Q: What are the target and the starting binder?

A: The target is a DUF3870 domain-containing protein from Actinomycetes: MSREVLVVGYAKLPQETAARALYGTLAVGAIVQVGEHTVVDAWTTLATPQTNAWVSTRLIGTNLLTAPDAFIDEIQTNYWGGARAAICQAFRDMVRRYHDNLESERTAQPR

The binder starts as this 70-residue minibinder: SPPLSRKARFVVDAAIYRMSELMREQGGDISDDEAEAVLRAMFSDAVLEDLSREMGLSIREVARELRRAA

Structure prediction before any mutation:
Amino acid sequence: MSREVLVVGYAKLPQETAARALYGTLAVGAIVQVGEHTVVDAWTTLATPQTNAWVSTRLIGTNLLTAPDAFIDEIQTNYWGGARAAICQAFRDMVRRYHDNLESERTAQPR
Amino acid sequence: SPPLSRKARFVVDAAIYRMSELMREQGGDISDDEAEAVLRAMFSDAVLEDLSREMGLSIREVARELRRAA
Repeated sequence: MSREVLVVGYAKLPQETAARALYGTLAVGAIVQVGEHTVVDAWTTLATPQTNAWVSTRLIGTNLLTAPDAFIDEIQTNYWGGARAAICQAFRDMVRRYHDNLESERTAQPR
Repeated sequence: SPPLSRKARFVVDAAIYRMSELMREQGGDISDDEAEAVLRAMFSDAVLEDLSREMGLSIREVARELRRAA
């Protein structure tokens, strides 16, 4: 069984009126099996439960190494809401952070 | 005691990240009231109740612990 990691990406939300500076950040998180690079569980900080579930369900099964664009394409095509750009940005930040940490481990343990 | 669930680990990480951003933007620490406001702004009551139950702490105590970790 491959090791699981939590990886989280972040993006600034569009300036929401009721949202003072206290929570203008969207987080997208995933549990990833490092050996297969696949998302096995996922969450977002989107405000409504239905929107959160819609997005997080579509994260599951995504390969962050070989096919991250599949999620981006899904959101760009089918998410017709004001958070579309923020969702994509947070996901890309998550992918970048996953890659950076994976590379850091390889460099730290070359032997 | 058992480790936090996968979802709770995400909630904790996202909250700490946001509190850290606020500290940097303000140039200093945030209050316990501000930390609690962050949690209530980011997450539904149901999510916070689950986190509170898992940690065995009130929401205010959770906010304080996460602020200290930020």

Q: Where do they meet?

A: The binder's first helix lies across target strands bearing Val8, Tyr10, Ala27 and Trp43, flanked by acidic Glu4 and Asp41 and basic Lys12. All structures and outcomes here are model predictions, not experimental measurements.

Q: What does D13P do to the binder's first helix?

A: The modelled interaction gets much weaker. Binder Asp13 packs against target Val8 and hydrogen-bonds to Tyr10, whereas the mutant has no reliable placement. Proline cannot make that bond and probably distorts the helix.

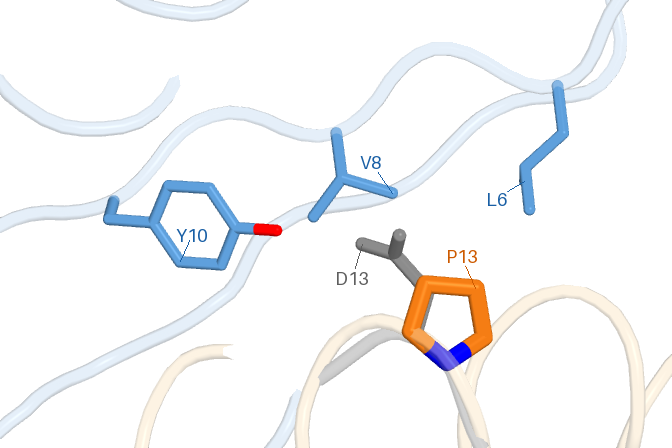
D13P overlaid on the earlier pose near target Val8 and Tyr10, with the old side chain gray, the new orange and target residues blue. Each close-up shows one of several predicted models, with close polar atoms joined by dashes; the text follows the consensus of the predictions, so the two can differ.

Q: How about R6L with E21D?

A: This mutant is far less likely to bind, by the model. Binder Arg6 forms salt bridges with target Glu4 and Asp41, and binder Glu21 with target Lys12. Leucine is uncharged and aspartate shorter, so either could explain why no convincing complex forms.

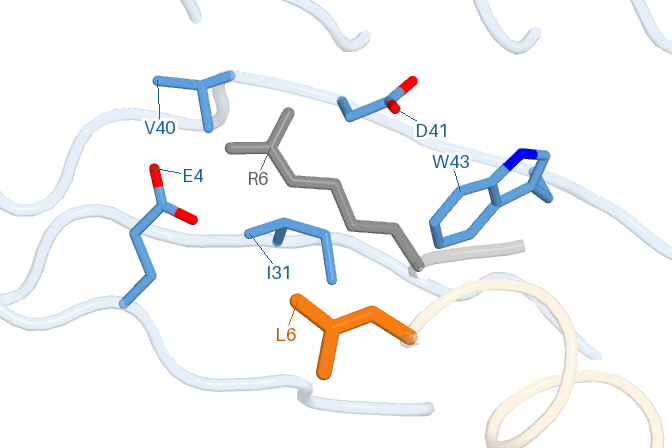
R6L beside target Glu4, Asp41 and Trp43.

Q: And Y17L with L22K?

A: The predicted interaction weakens sharply, leaving no dependable pose. Binder Tyr17 rests on target Tyr10, and binder Leu22 on the target's own Leu22. Losing the aromatic ring may matter, but neither substitution is isolated.

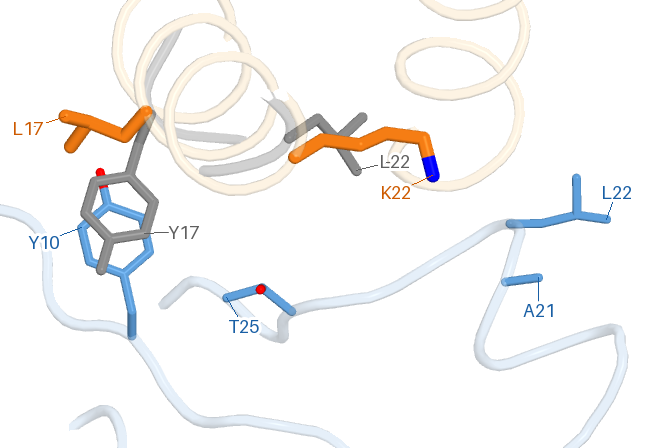
Y17L and L22K near target Tyr10 and Leu22.

Q: What follows from F10L, R18S and F43M?

A: Binding becomes much less likely, by the model, which cannot place the mutant with confidence. Binder Phe10 spreads over target Val8, Ala27, Trp43 and their neighbours, binder Arg18 hydrogen-bonds to target backbone, and binder Phe43 touches target Thr45. Smaller side chains plausibly leave gaps.

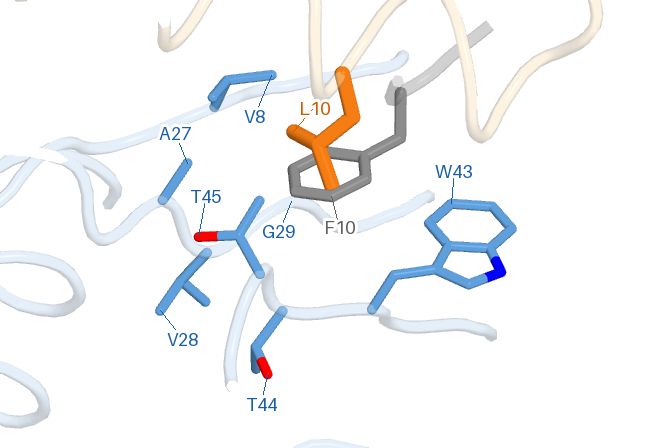
F10L among target Val8, Ala27 and Trp43.

Q: What about R6K with F10N?

A: The modelled interaction is far weaker, with no settled arrangement. Lysine keeps the charge but lacks arginine's broad, flat tip, while polar asparagine seems ill suited to the largely hydrophobic patch under binder Phe10. Either could be responsible.

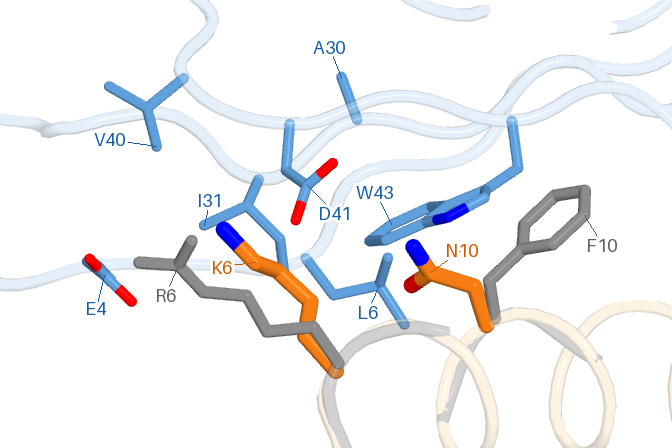
F10N and R6K overlaid on the earlier pose, with target Glu4, Asp41 and Trp43.

Q: And R18Y alone?

A: By the model, it is much less likely to bind. Binder Arg18 hydrogen-bonds to the backbone of target Ala21 and Leu22, while tyrosine bonds at Thr25 and Leu26 instead. Binder Glu21 loses its Thr25 hydrogen bond and binder Glu25 its Lys12 salt bridge, suggesting that the ring disturbs the surrounding polar network.

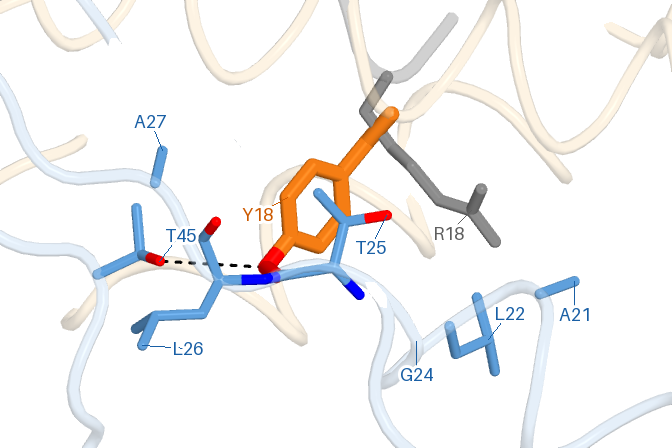
R18Y near target Ala21, Leu22, Thr25 and Leu26.

Q: How do L22V, M42L and F43Q fare?

A: The computed interaction gets far weaker, and the binder's position is uncertain. Its Met42, in the second helix, grazes target Thr45, and its Phe43, in the following loop, packs against that residue. Polar glutamine may cover it poorly, though this mutant cannot separate the substitutions.

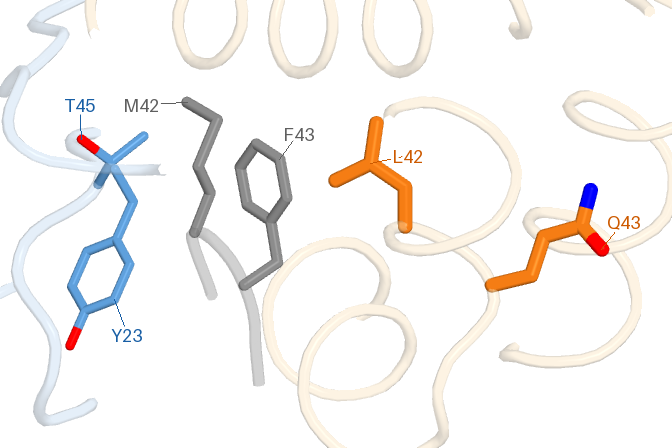
F43Q and M42L overlaid on the earlier pose near target Tyr23 and Thr45.

Q: What happens with K7R, L22E and A70S?

A: The modelled interaction is essentially unchanged, so none is kept. Binder Arg7 lies against target Trp43 as lysine does, binder Glu22 only brushes target Leu22, and position 70 stays off the interface.

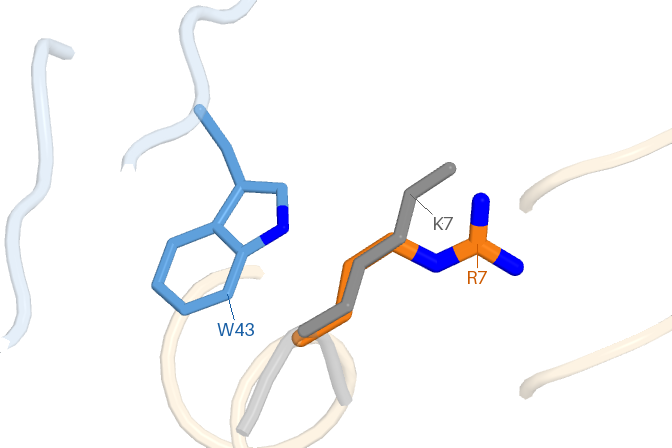
K7R beside target Trp43.

Q: And D13V?

A: The mutant is less likely to bind, by the model. Valine adds packing on target Leu6 but drops the Tyr10 hydrogen bond, and binder Arg18 loses its backbone bonds. Perhaps a short, branched, nonpolar side chain seats the helix differently here.

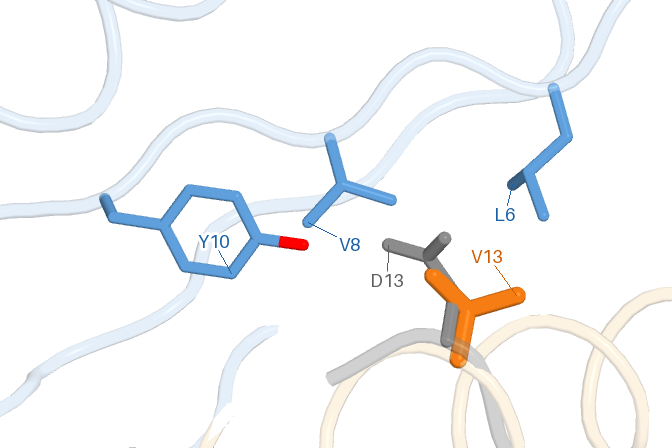
D13V with target Leu6, Val8 and Tyr10.

Q: What comes of E21M with A41G?

A: The modelled interaction gets much weaker, with no trustworthy pose. Methionine cannot replace binder Glu21's salt bridge to target Lys12. Glycine removes the methyl group that binder Ala41 sets against target Tyr23, and may loosen the second helix. Both could contribute.

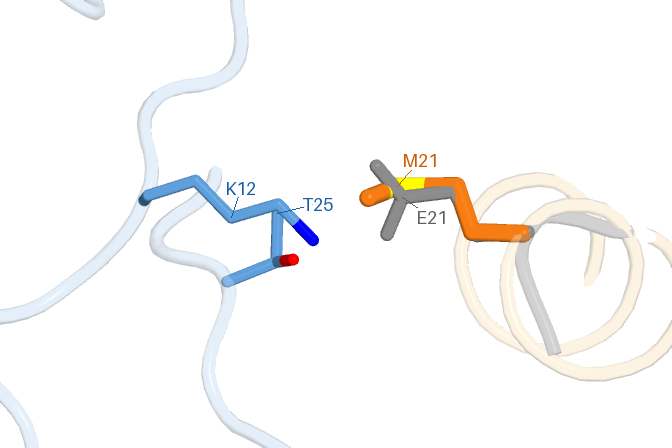
E21M overlaid on the earlier pose near target Lys12 and Thr25.

Q: What does R9K do?

A: The modelled interaction gets stronger, making this the best design so far. Both side chains merely graze target Leu6. Binder Arg18 picks up target Gly24, but the contacts do not really explain the gain.

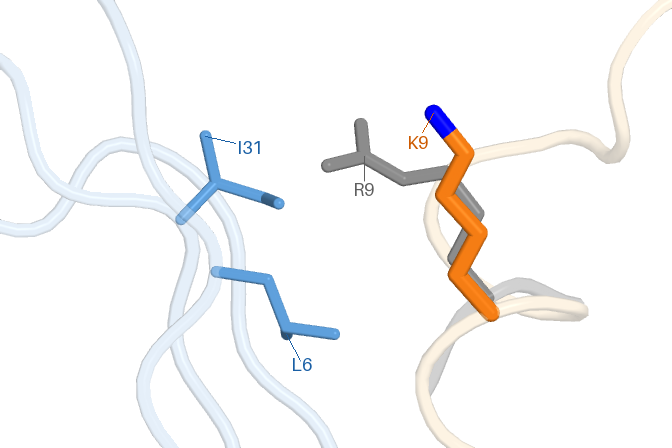
R9K near target Leu6 and Ile31.

Q: What if K7R and D13E are added to that?

A: Binding becomes more likely, by the model, and both join the best design so far. Binder Arg7 keeps the contact with target Trp43. The longer Glu13 reaches target Leu6 while retaining Val8 and the Tyr10 hydrogen bond, and binder Arg18 gains a bond to target Thr25. That extra reach may help, but neither substitution is tested alone.

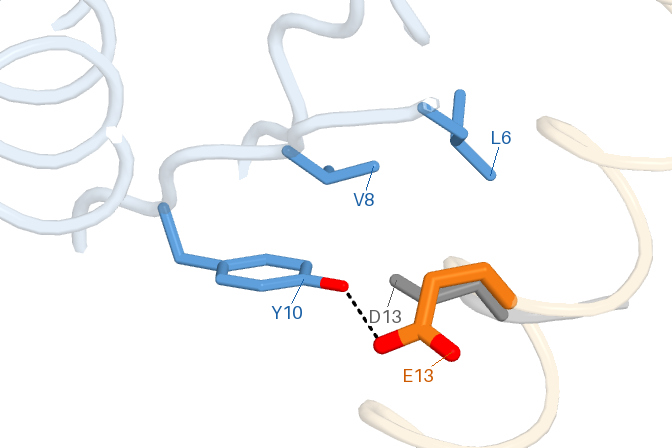
D13E with target Leu6, Val8 and Tyr10.

Q: How about F10Y, L22M and V38Y?

A: Against the best design so far, the predicted interaction is far weaker and the placement unreliable. Tyrosine adds a hydroxyl where binder Phe10 fits closely against the target strands, which may crowd the patch. Binder Leu22 and Val38 only skim target Leu22, although a bulky ring at 38 could also interfere.

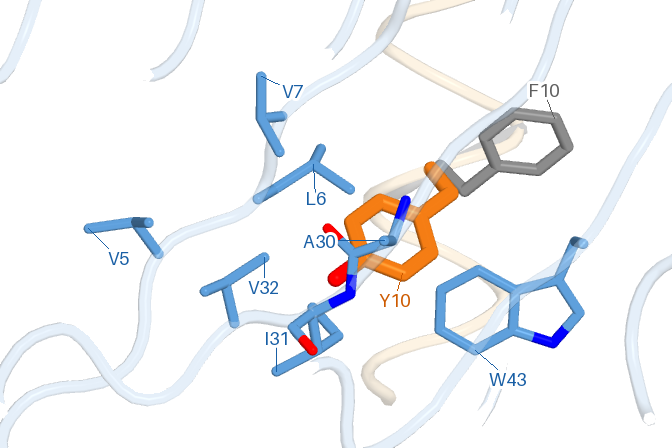
F10Y overlaid on the earlier pose, with target Leu6, Ile31 and Trp43.

Q: And E21Y, A41Y and F43Y?

A: The model finds this mutant much less likely to bind and gives it no clear pose. Binder position 21 loses the charge that pairs with target Lys12, position 41 becomes far larger beside target Tyr23, and position 43 gains a hydroxyl near target Thr45. Any of these might be the cause.

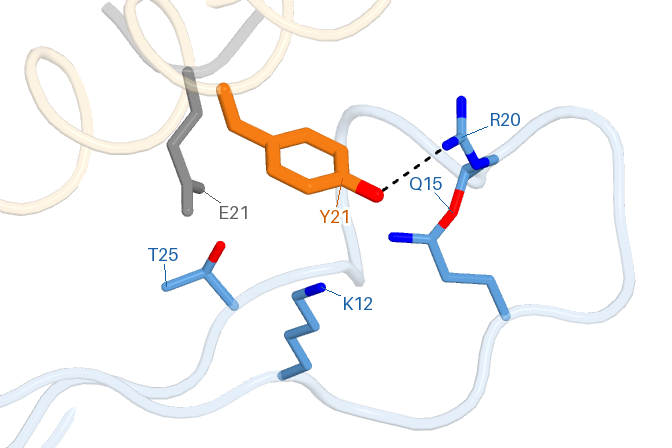
E21Y near target Lys12 and Thr25.

Q: What does L22V do by itself?

A: The modelled interaction stays about level, and the substitution is not kept. Binder leucine has only a light touch on target Ala21 and Leu22, and the shorter valine has no lasting contact. This position apparently contributes little.

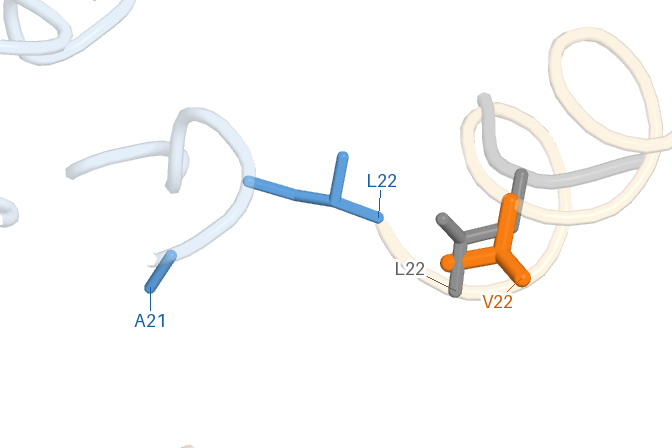
L22V near target Ala21 and Leu22.

Q: What about A14V, L22V and M23K together?

A: The modelled interaction gets stronger, and all three enter the best design so far. Binder Ala14 hardly reaches target Tyr10 and Ala27, whereas valine packs against both. Binder Val22 and Lys23 make no persistent target contact. Elsewhere, binder Met42 settles on target Thr45 and binder Arg18 bonds to the backbone of target Tyr23, while binder Glu13 loses Val8 and its Tyr10 bond. Since L22V alone changes little, better filling at 14 is a plausible explanation, though M23K may contribute.

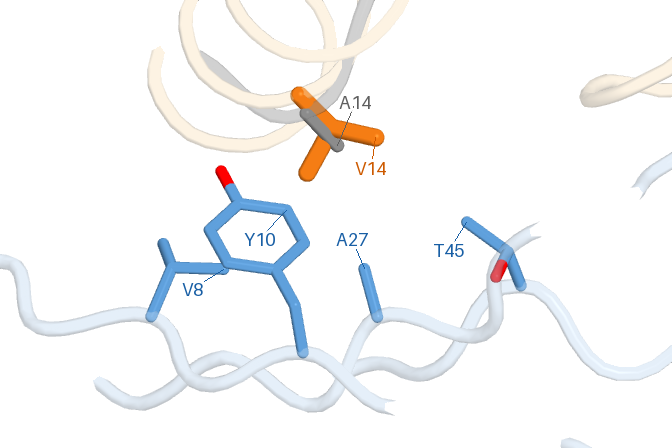
A14V among target Val8, Tyr10 and Ala27.

Q: And R7K, E25F and F43M?

A: This mutant is far less likely to bind, by the model. Binder Lys7 still rests on target Trp43. Binder Phe25 packs on target Thr17 and Ala18 in place of the Lys12 salt bridge, and binder Glu21 loses its bridge too. Binder Met43 no longer holds target Thr45. The new packing probably fails to repay these losses.

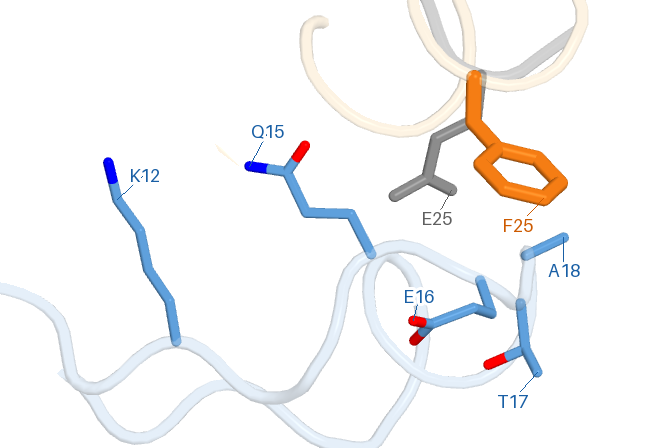
E25F near target Lys12, Thr17 and Ala18.

Q: Which design is best overall?

A: The one carrying K7R, R9K, D13E, A14V, L22V and M23K. By the model, it is far more likely to bind than the start, and its interface is confidently predicted. Its sequence is: SPPLSRRAKFVVEVAIYRMSEVKREQGGDISDDEAEAVLRAMFSDAVLEDLSREMGLSIREVARELRRAA

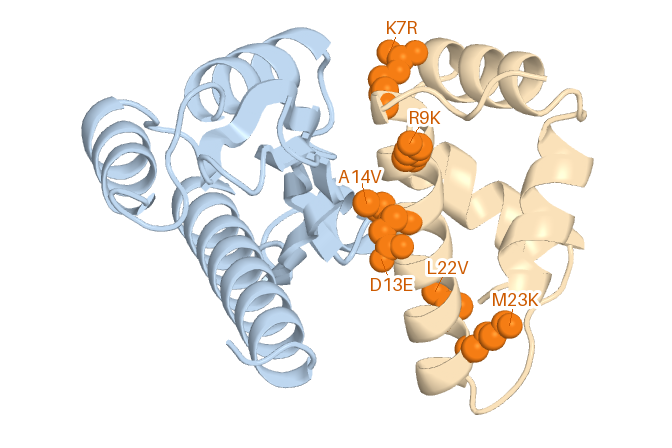
The final complex, with the target pale blue, the binder pale orange and side chains that differ from the start as orange spheres.

Q: So what does this target want from a binder?

A: The predictions favor a helix laid across the target's strands, with a hydrophobic centre and complementary charges at both ends. In the centre, binder Phe10 covers target Val8, Ala27 and Trp43, Val14 fills the space by target Tyr10 and Ala27, and Tyr17 rests on Tyr10. At one end, binder Arg6 pairs with target Glu4 and Asp41, while a long basic side chain at 7 lies on Trp43. At the other, binder Glu21 and Glu25 pair with target Lys12, and Arg18 bonds to target backbone. Glutamate suits binder position 13, Met42 and Phe43 cover target Thr45, and position 22 appears tolerant.

The predictions argue against proline or valine at binder position 13 and tyrosine at 18. Every mutant that replaces binder Arg6, Phe10, Tyr17, Glu21, Glu25 or Phe43 also fares much worse in the model, so these look worth keeping, although each is changed only alongside other substitutions.